The starting design is a minibinder of 79 residues folded into three helices, and its target is the small ribosomal subunit protein bS20 from Planctomycetota. In the ribosome, bS20 binds ribosomal RNA, which fits its wealth of positive charge. Nothing here was tested at the bench: the structures, and every verdict on binding, are a model's predictions.

Target sequence: MTHRPTSAKSLRQNIKRRAGNRTAISRLRTQLKKFAKATEAGNTAAAREELRITVKALDQAAAKSLIKKGTVSRYKSRLTKRLNKLSGAGKETSKAAE
Starting binder sequence: SSKEAQALVIAAQAMVSAYEILVEAKSSGSKKEIKRSYRILKKMKRNIKKIAKTKGLPQEYVDIGIDFLDIAMESLKNQ

Modelled complex:
């Protein structure tokens, strides 16, 4: 049952890091699933809230240095614009009414 | 609308998939895995563009997902 540890400390740190990342991915997946449900049901307010939580999770990923902060910042700005258009502009709803 | 909702769902799914692929690739420390992950992200980007064009999905929503794919690909390139 002998296992050749390739640096037990490094291996433990890798396992711990992977567990934390998997938890973050699972949370993100759950929020996106709720977002998809709300969007398909036509509940724009709920969809907006779920997407806001998703953006917060992306900030946490940036803090873990998985993505550079400058890049995430630009992406968040664009995401915020699209979110505002989805929930706030209401142009599609006005158009559909007449 | 339904197309707007569909586009945003596709974008969100692309974001989750790209994030997962990025995390796995960086954790591996393997040049081979990083190269494979880059190719997977590139193929995802092409597929999403094709689906959006075929279904007439609003580009500004689809772009959320595409931009995130580009961010992930750029992150792998600068390893």
């Amino acid at each position: 049952m002998t296992h050749r540890p390739t640096s037990a400390k490094s291996l433990r740190q890798n396992i711990k890091r992977r567990a934390g990342n998997r938890t973050a991915i699972s949370r993100l997946r759950t929020q996106l699933k709720k977002f998809a449900k709300a969007t398909e049901a036509g509940n724009t307010a709920a969809a907006r809230e779920e997407l806001r939580i998703t953006v917060k999770a992306l900030d946490q990923a940036a803090a873990k240095s998985l993505i550079k902060k400058g890049t995430v910042s630009r992406y968040k700005s664009r995401l915020t614009k699209r979110l505002n258009k989805l929930s706030g502009a209401g142009k599609e709803t006005s158009k559909a009414a007449e | 609308s339904s197309k707007e909702a569909q586009a945003l769902v596709i974008a969100a799914q692309a974001m989750v998939s790209a994030y997962e692929i990025l995390v796995e690739a960086k954790s591996s420390g393997s040049k081979k895995e990083i190269k494979r992950s880059y190719r997977i992200l590139k193929k995802m980007k092409r597929n999403i563009k094709k689906i959006a064009k075929t279904k007439g999905l609003p580009q500004e929503y689809v772009d959320i997902g595409i931009d995130f794919l580009d961010i992930a690909m750029e992150s792998l390139k600068n390893q």

Two of the binder's helices do the touching. Helix 1 lays a mostly greasy stripe, A5, L8, V9, A12, M15, V16 and Y19, along the target's helices, meeting target residues such as L28, L32, F35, A36 and T39. Near its end, L22 reaches the target's I67, and K26 bonds to the backbone of the target's L66. Helix 3 adds Y61, I64, D67, F68 and I71, which gather around the target's Y75, R78, L79 and L86. Charge matters too: the binder's E20 pairs with the target's R29 and its D67 with the target's R78, while its E4 sits uneasily near the target's E92.

Trial 1 made one mutation, S to D at position 75, near the end of helix 3. S75D vs. the starting design: predicted to be far stronger, so it became the running best. S75 had made only slight contact with the target's L66; D75 hydrogen-bonded to the target's T71. A likely reason is that the acid offers a stronger polar partner than serine's small hydroxyl. At the other end of the interface, E4 also gained a hydrogen bond to the target's T44.

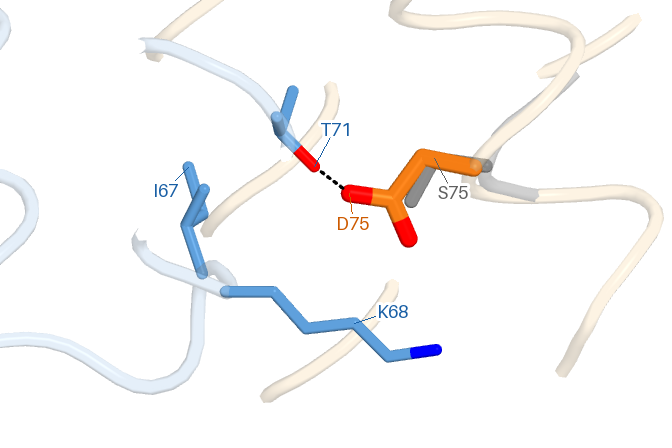
S75D in close-up, with the old side chain in gray, the new one in orange and the target's I67, K68 and T71 in blue. Each close-up shows one of several predicted models, with close polar atoms joined by dashes; a bond that most other predictions lack is treated as absent in the text.

Trial 2 paired S to N at position 2, early in helix 1, with F to V at position 68 in helix 3. Once both are made, the binder is predicted to grip the target more loosely than the running best does, so neither was kept. N2 lost S2's slight contact with the target's G42. V68 still touched the target's Y75, but with a smaller side chain and no aromatic ring, which may have weakened that contact. E4's bond to T44 also disappeared, and the two mutations can't be judged apart.

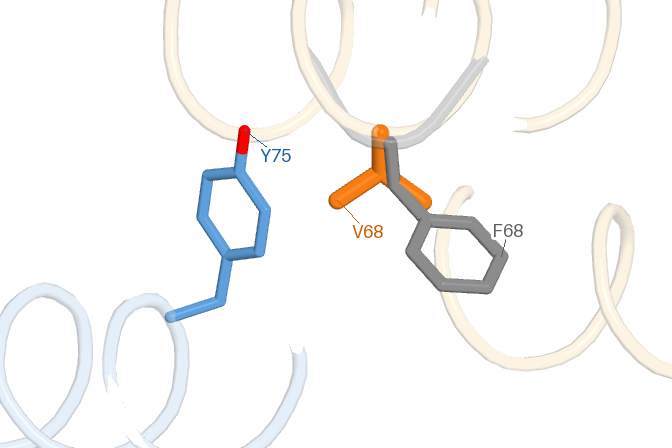
F68V in close-up, with the target's Y75.

Trial 3 joined S to L at position 1, in the loop before helix 1, with M to N at position 15, in the middle of that helix. Set against the running best, the variant's binding was predicted to be inferior, and it was dropped. M15 had nestled among the target's L51, T54, V55, L58 and Y75; N15 kept only Y75, to which it hydrogen-bonded. Putting a polar side chain in a largely greasy pocket probably cost more than that bond returned. L1 found T39 and E40 on the target but gave up the backbone hydrogen bond that S1 had made to T44.

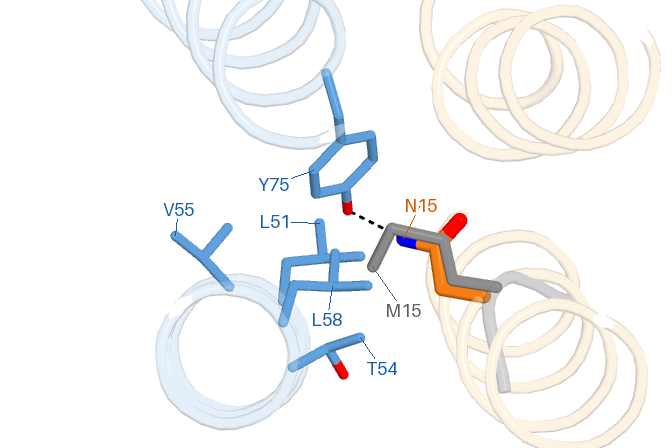
M15N in close-up, with the target's L51, T54, V55, L58 and Y75.

Trial 4 changed two neighbors on helix 3: E to Y at position 60 and D to E at position 63. Introducing them was predicted to decrease the binder's affinity for the target, and the running best stood. On paper the contacts looked no poorer. Y60 kept E60's contact with the target's L86 and added R82, including a hydrogen bond to its backbone, while E63 preserved D63's salt bridge with R82. The contacts don't explain the loss.

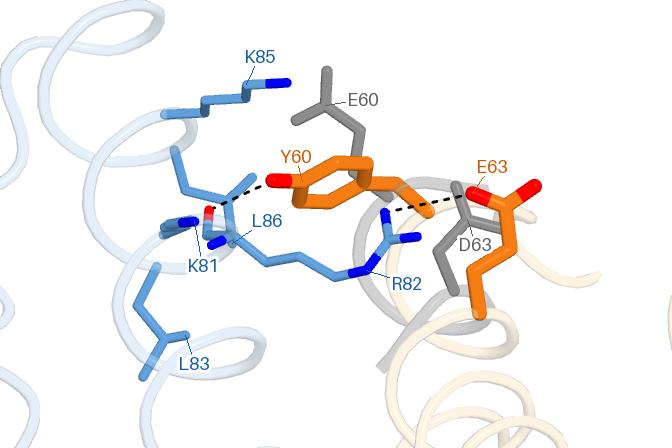
E60Y and D63E in close-up, with the target's K81, R82, L83, K85 and L86.

Trial 5 combined L to Y at position 8 with E to D at position 20, both on helix 1. The pair was predicted to be unfavorable for binding and was not carried forward. Y8 touched more of the target than L8 had, adding T44, L51 and L83 to A47 and R48. D20 held the same salt bridge with the target's R29. More contact did not mean a better prediction here; perhaps the bulkier, partly polar tyrosine fitted the site less comfortably.

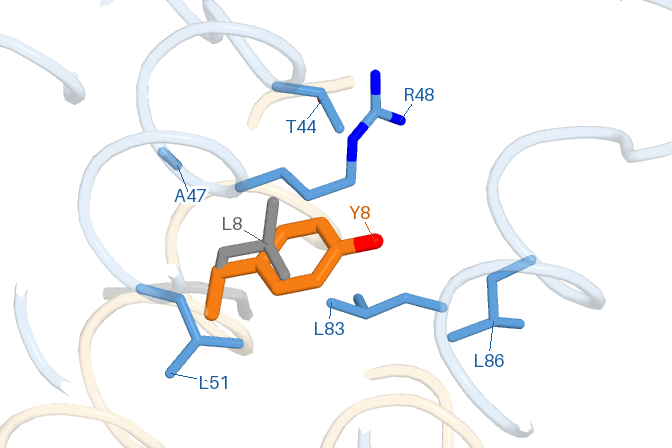
L8Y in close-up, with the target's T44, A47, R48, L51, L83 and L86.

Trial 6 brought together V to S at position 9, on helix 1, and D to V at position 63, on helix 3. V9S with D63V vs. the running best: predicted to be stronger, and both were carried forward. This is hard to read from the contacts. S9 lost V9's packing against the target's F35 and A36, and V63 gave up the salt bridge with R82, though it still lay against that residue. The whole binder also shifted, bringing L8 onto T39 and T44, so the gain may belong to the new placement rather than to either side chain.

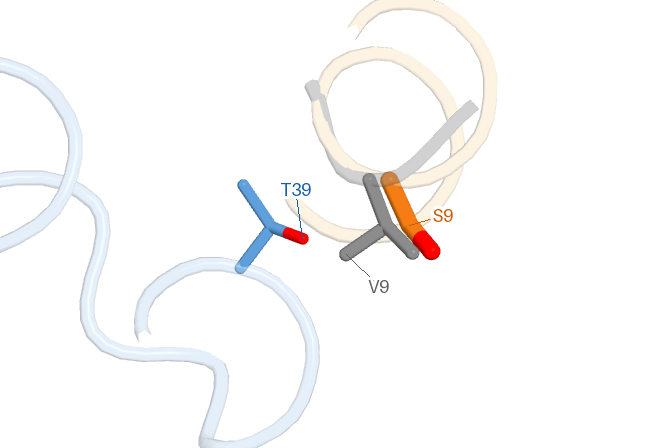
V9S in close-up, with the target's T39.

Trial 7 tried M to L at position 15 with F to I at position 68. Once these are made, the binder is predicted to grip the target far more loosely than the running best does, and both were discarded. In the new pose M15 had rested on the target's L32 and F35; L15 met T54 and Y75 instead. I68 kept Y75, added L79 and even formed a backbone hydrogen bond to Y75. Both replacements are greasy, so lost shape and flexibility, rather than lost greasiness, may be to blame.

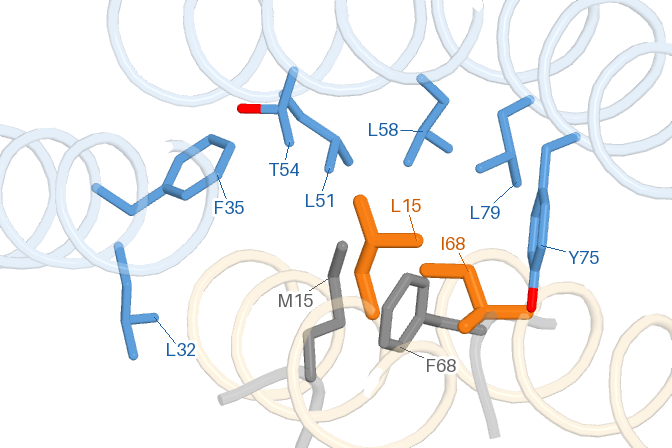
M15L and F68I in close-up, with the target's L32, F35, L51, T54, L58, Y75 and L79.

Trial 8 put K in place of A at position 12, mid-helix 1, and T in place of S at position 28, near that helix's end. Set against the running best, the variant was predicted to be far inferior, so it went no further. A12 had fitted closely against the target's F35 and A36. K12 touched L32 and F35, but its long, charged chain probably sits poorly on so greasy a surface. T28 merely grazed the target's R18, and the binder shifted.

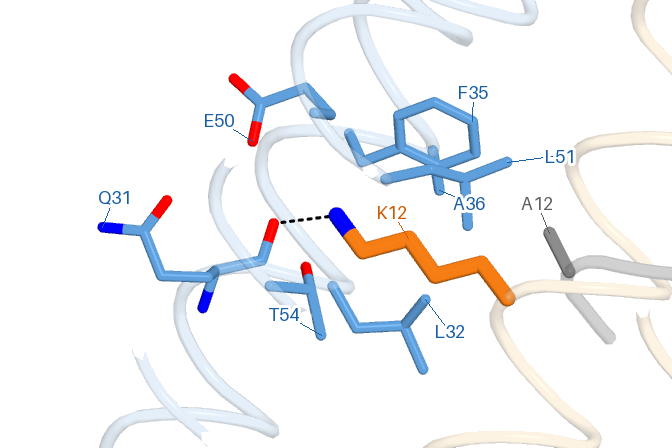
A12K in close-up, with the target's Q31, L32, F35, A36, E50, L51 and T54.

Trial 9 made a single mutation, A to M at position 5, near the start of helix 1. Introducing it was predicted to decrease the binder's affinity for the target greatly, and A5 stayed. A5 had only lightly met the target's T39, G42 and T44, whereas M5 pressed on all three plus N43 and A47. Yet L8 lost T39 and T44, and A12 lost A36. The larger side chain may have pushed the helix out of its better seat.

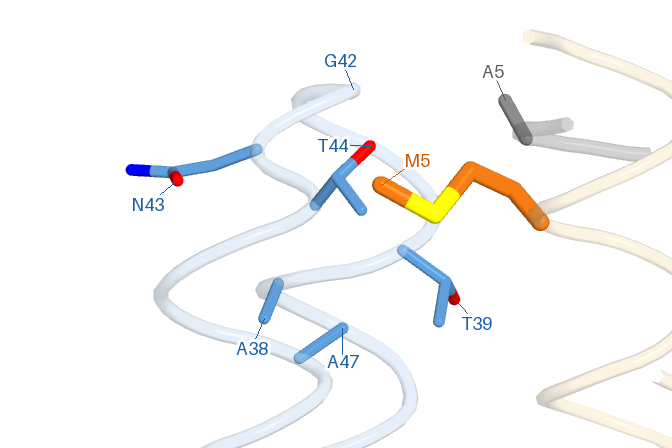
A5M in close-up, with the target's A38, T39, G42, N43, T44 and A47.

Trial 10 paired L to M at position 8 with V to A at position 63. Together they were predicted to be unfavorable for binding, and the running best was unchanged. L8 had sat firmly on the target's F35, T39 and T44; M8 made only glancing contact with A36, T39 and R82. A63, shorter than valine, no longer reached R82. Less greasy contact at both positions is a plausible reason, though their shares can't be separated.

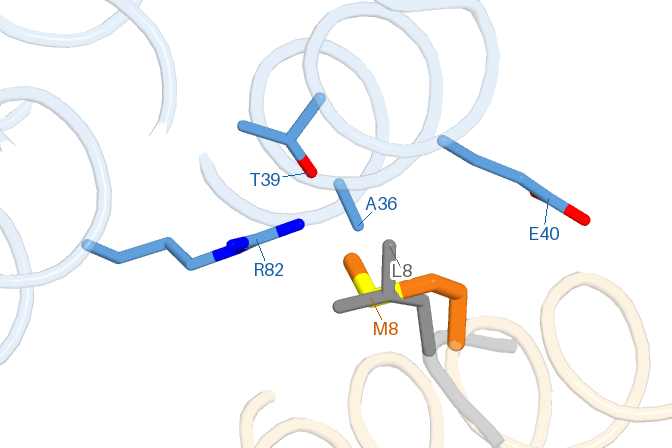
L8M in close-up, with the target's A36, T39, E40 and R82.

Trial 11 returned to position 12, now A to R, along with N to Q at position 78 near the end of helix 3. A12R with N78Q vs. the running best: predicted to be weaker, and neither was kept. R12 left F35 and A36 for the target's E50, L51 and T54. Q78 gained a hydrogen bond to the target's K68, where N78 had made only slight contact. As with lysine, a long charged chain probably could not replace alanine's close fit.

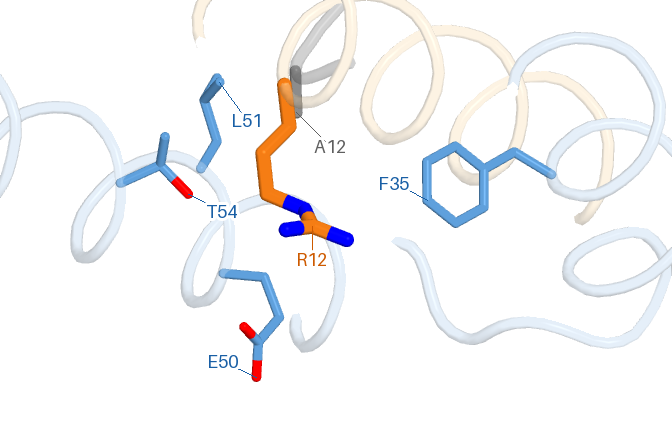
A12R in close-up, with the target's F35, E50, L51 and T54.

Trial 12 tested D to L at position 75. Once this is made, the binder is predicted to grip the target far more loosely than the running best does, so D75 remained. D75 had been touching the target's I67 and hydrogen-bonding to the backbone of K68. Leucine cannot make that bond with its side chain, which may be the heart of the problem. The model could not settle on a reliable placement for this variant, so its new contacts can't be read.

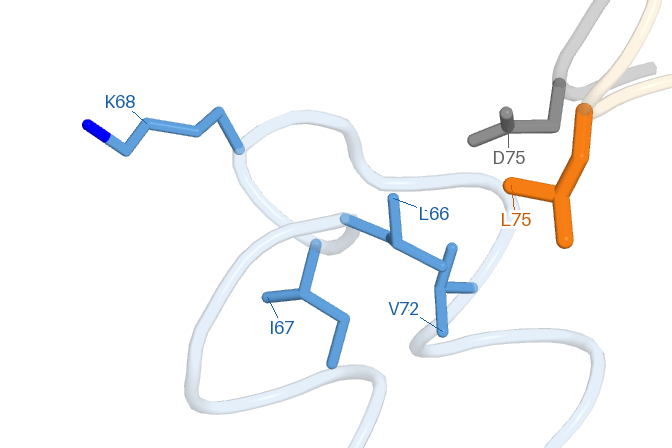
D75L in close-up, with the target's L66, I67, K68 and V72.

Trial 13 cut back two side chains on helix 3: V to A at position 63 and F to G at position 68. Set against the running best, this variant was predicted to be far inferior and was rejected. V63 had covered part of the target's R82, and F68 had lain against Y75. Glycine has no side chain to fill the phenylalanine's place, and it also tends to loosen a helix. Again the predicted placement was too uncertain to read.

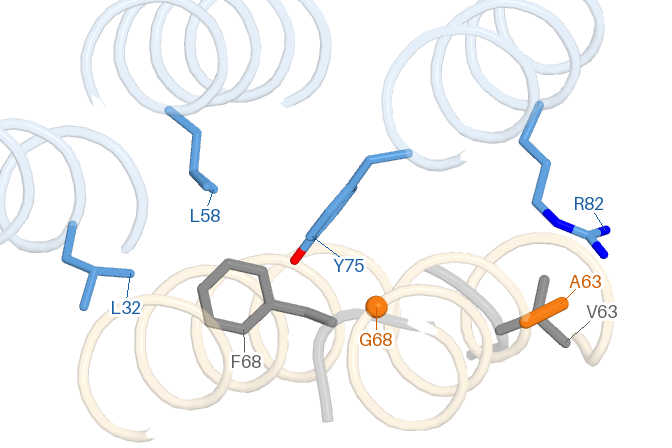
V63A and F68G in close-up, with the target's L32, L58, Y75 and R82.

Trial 14 tried D to M at position 75. Introducing it was predicted to decrease the binder's affinity for the target greatly, and D75 was kept. M75 still touched I67 but lost the hydrogen bond to K68's backbone. As with leucine, a greasy side chain probably cannot replace the acid's polar contact. The binder also shifted, breaking K26's bond to L66 and D67's salt bridge with R82.

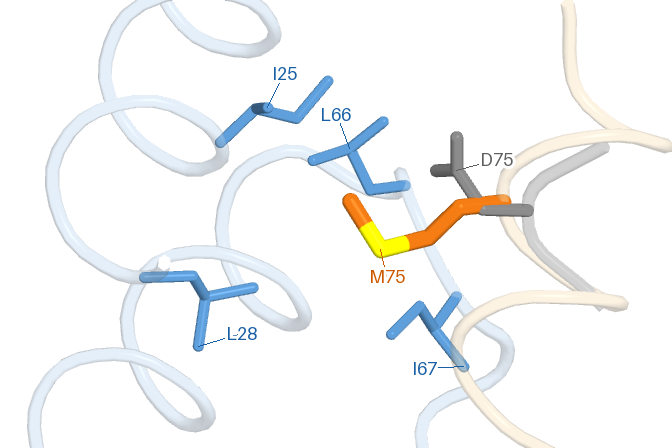
D75M in close-up, with the target's I25, L28, L66 and I67.

Trial 15 combined Y to F at position 19, on helix 1, with I to M at position 71, on helix 3. The pair was predicted to be favorable for binding and became the running best. F19 lost the hydrogen bond that Y19 had made to the backbone of the target's I25, but kept I25, L28, R29 and L32 and added L66. M71 held T71 and Y75 and also reached L58 and V72. The added greasy contact may outweigh the lost bond, though the two mutations were never tried separately.

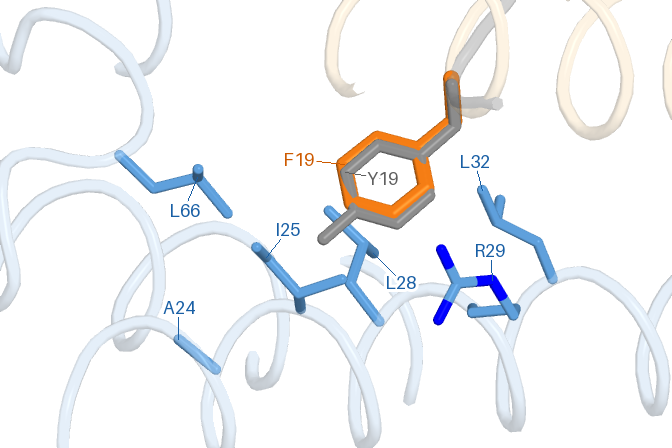
Y19F in close-up, with the target's A24, I25, L28, R29, L32 and L66.

Trial 16 repeated A to M at position 5, this time with K to R at position 26. A5M with K26R vs. the running best: predicted to be about equivalent, so the running best stayed. M5 pressed on T39, G42 and T44, which A5 had only brushed. R26 kept K26's hydrogen bond to L66's backbone and also lay against that residue. The extra contact brought no clear predicted gain.

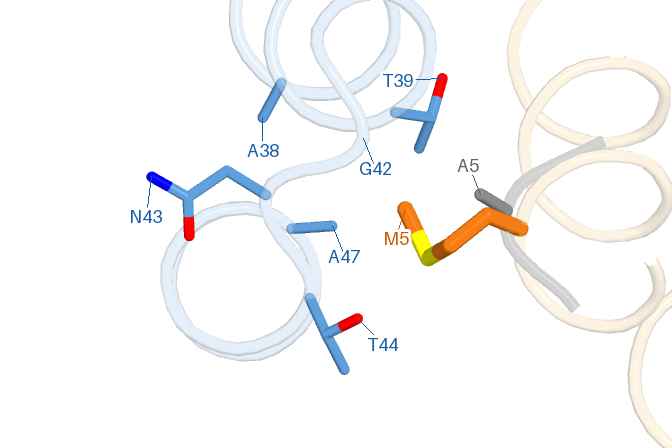
A5M in close-up, with the target's A38, T39, G42, N43, T44 and A47.

Trial 17 changed Q to A at position 59, at the start of helix 3's run. Once this is made, the binder is predicted to grip the target about as tightly as the running best does, and it was not carried forward. Neither Q59 nor A59 kept any lasting contact with the target, which probably explains why little changed.

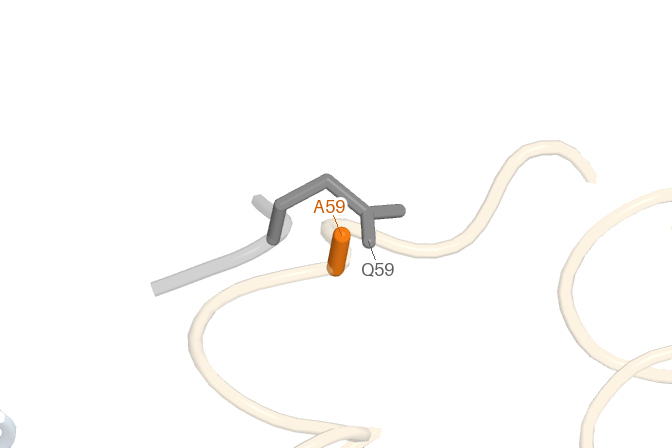
Q59A in close-up, with no target residue near enough to be drawn.

The best design overall is therefore the one from trial 15, predicted to bind far more strongly than the start. It carries V9S, Y19F, D63V, I71M and S75D.

Final binder sequence: SSKEAQALSIAAQAMVSAFEILVEAKSSGSKKEIKRSYRILKKMKRNIKKIAKTKGLPQEYVVIGIDFLDMAMEDLKNQ

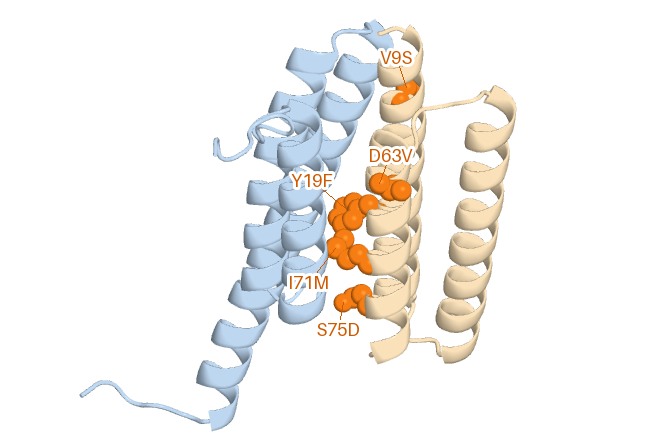
The whole final complex, with the target in pale blue, the binder in pale orange and the side chains that differ from the start as orange spheres.

What does this target want from a binder? The predictions most clearly favor an acid at position 75, where aspartate beat serine, leucine and methionine, each in a trial of its own. Along helix 1, they favor a greasy, closely fitted stripe: leucine at 8, alanine at 12, methionine at 15 and phenylalanine at 19, facing the target's I25, L28, L32, F35 and T39. On helix 3, they favor phenylalanine at 68 against Y75, with methionine at 71 beside it. Valine at 63 against R82 did better than the alternatives, but always in company. Indeed, the evidence at all these positions except 75 comes from paired mutations, so it is suggestive rather than settled.

The things to avoid follow from this. Long charged chains at 12, a polar side chain at 15 and a greasy one at 75 all went with weaker predictions. Bulk at position 5 was costly alone in one background and roughly neutral beside K26R in a later one, so it depends on its surroundings. Above all, more contacts did not reliably mean a better prediction: a new side chain has to earn its place without disturbing how the whole helix sits.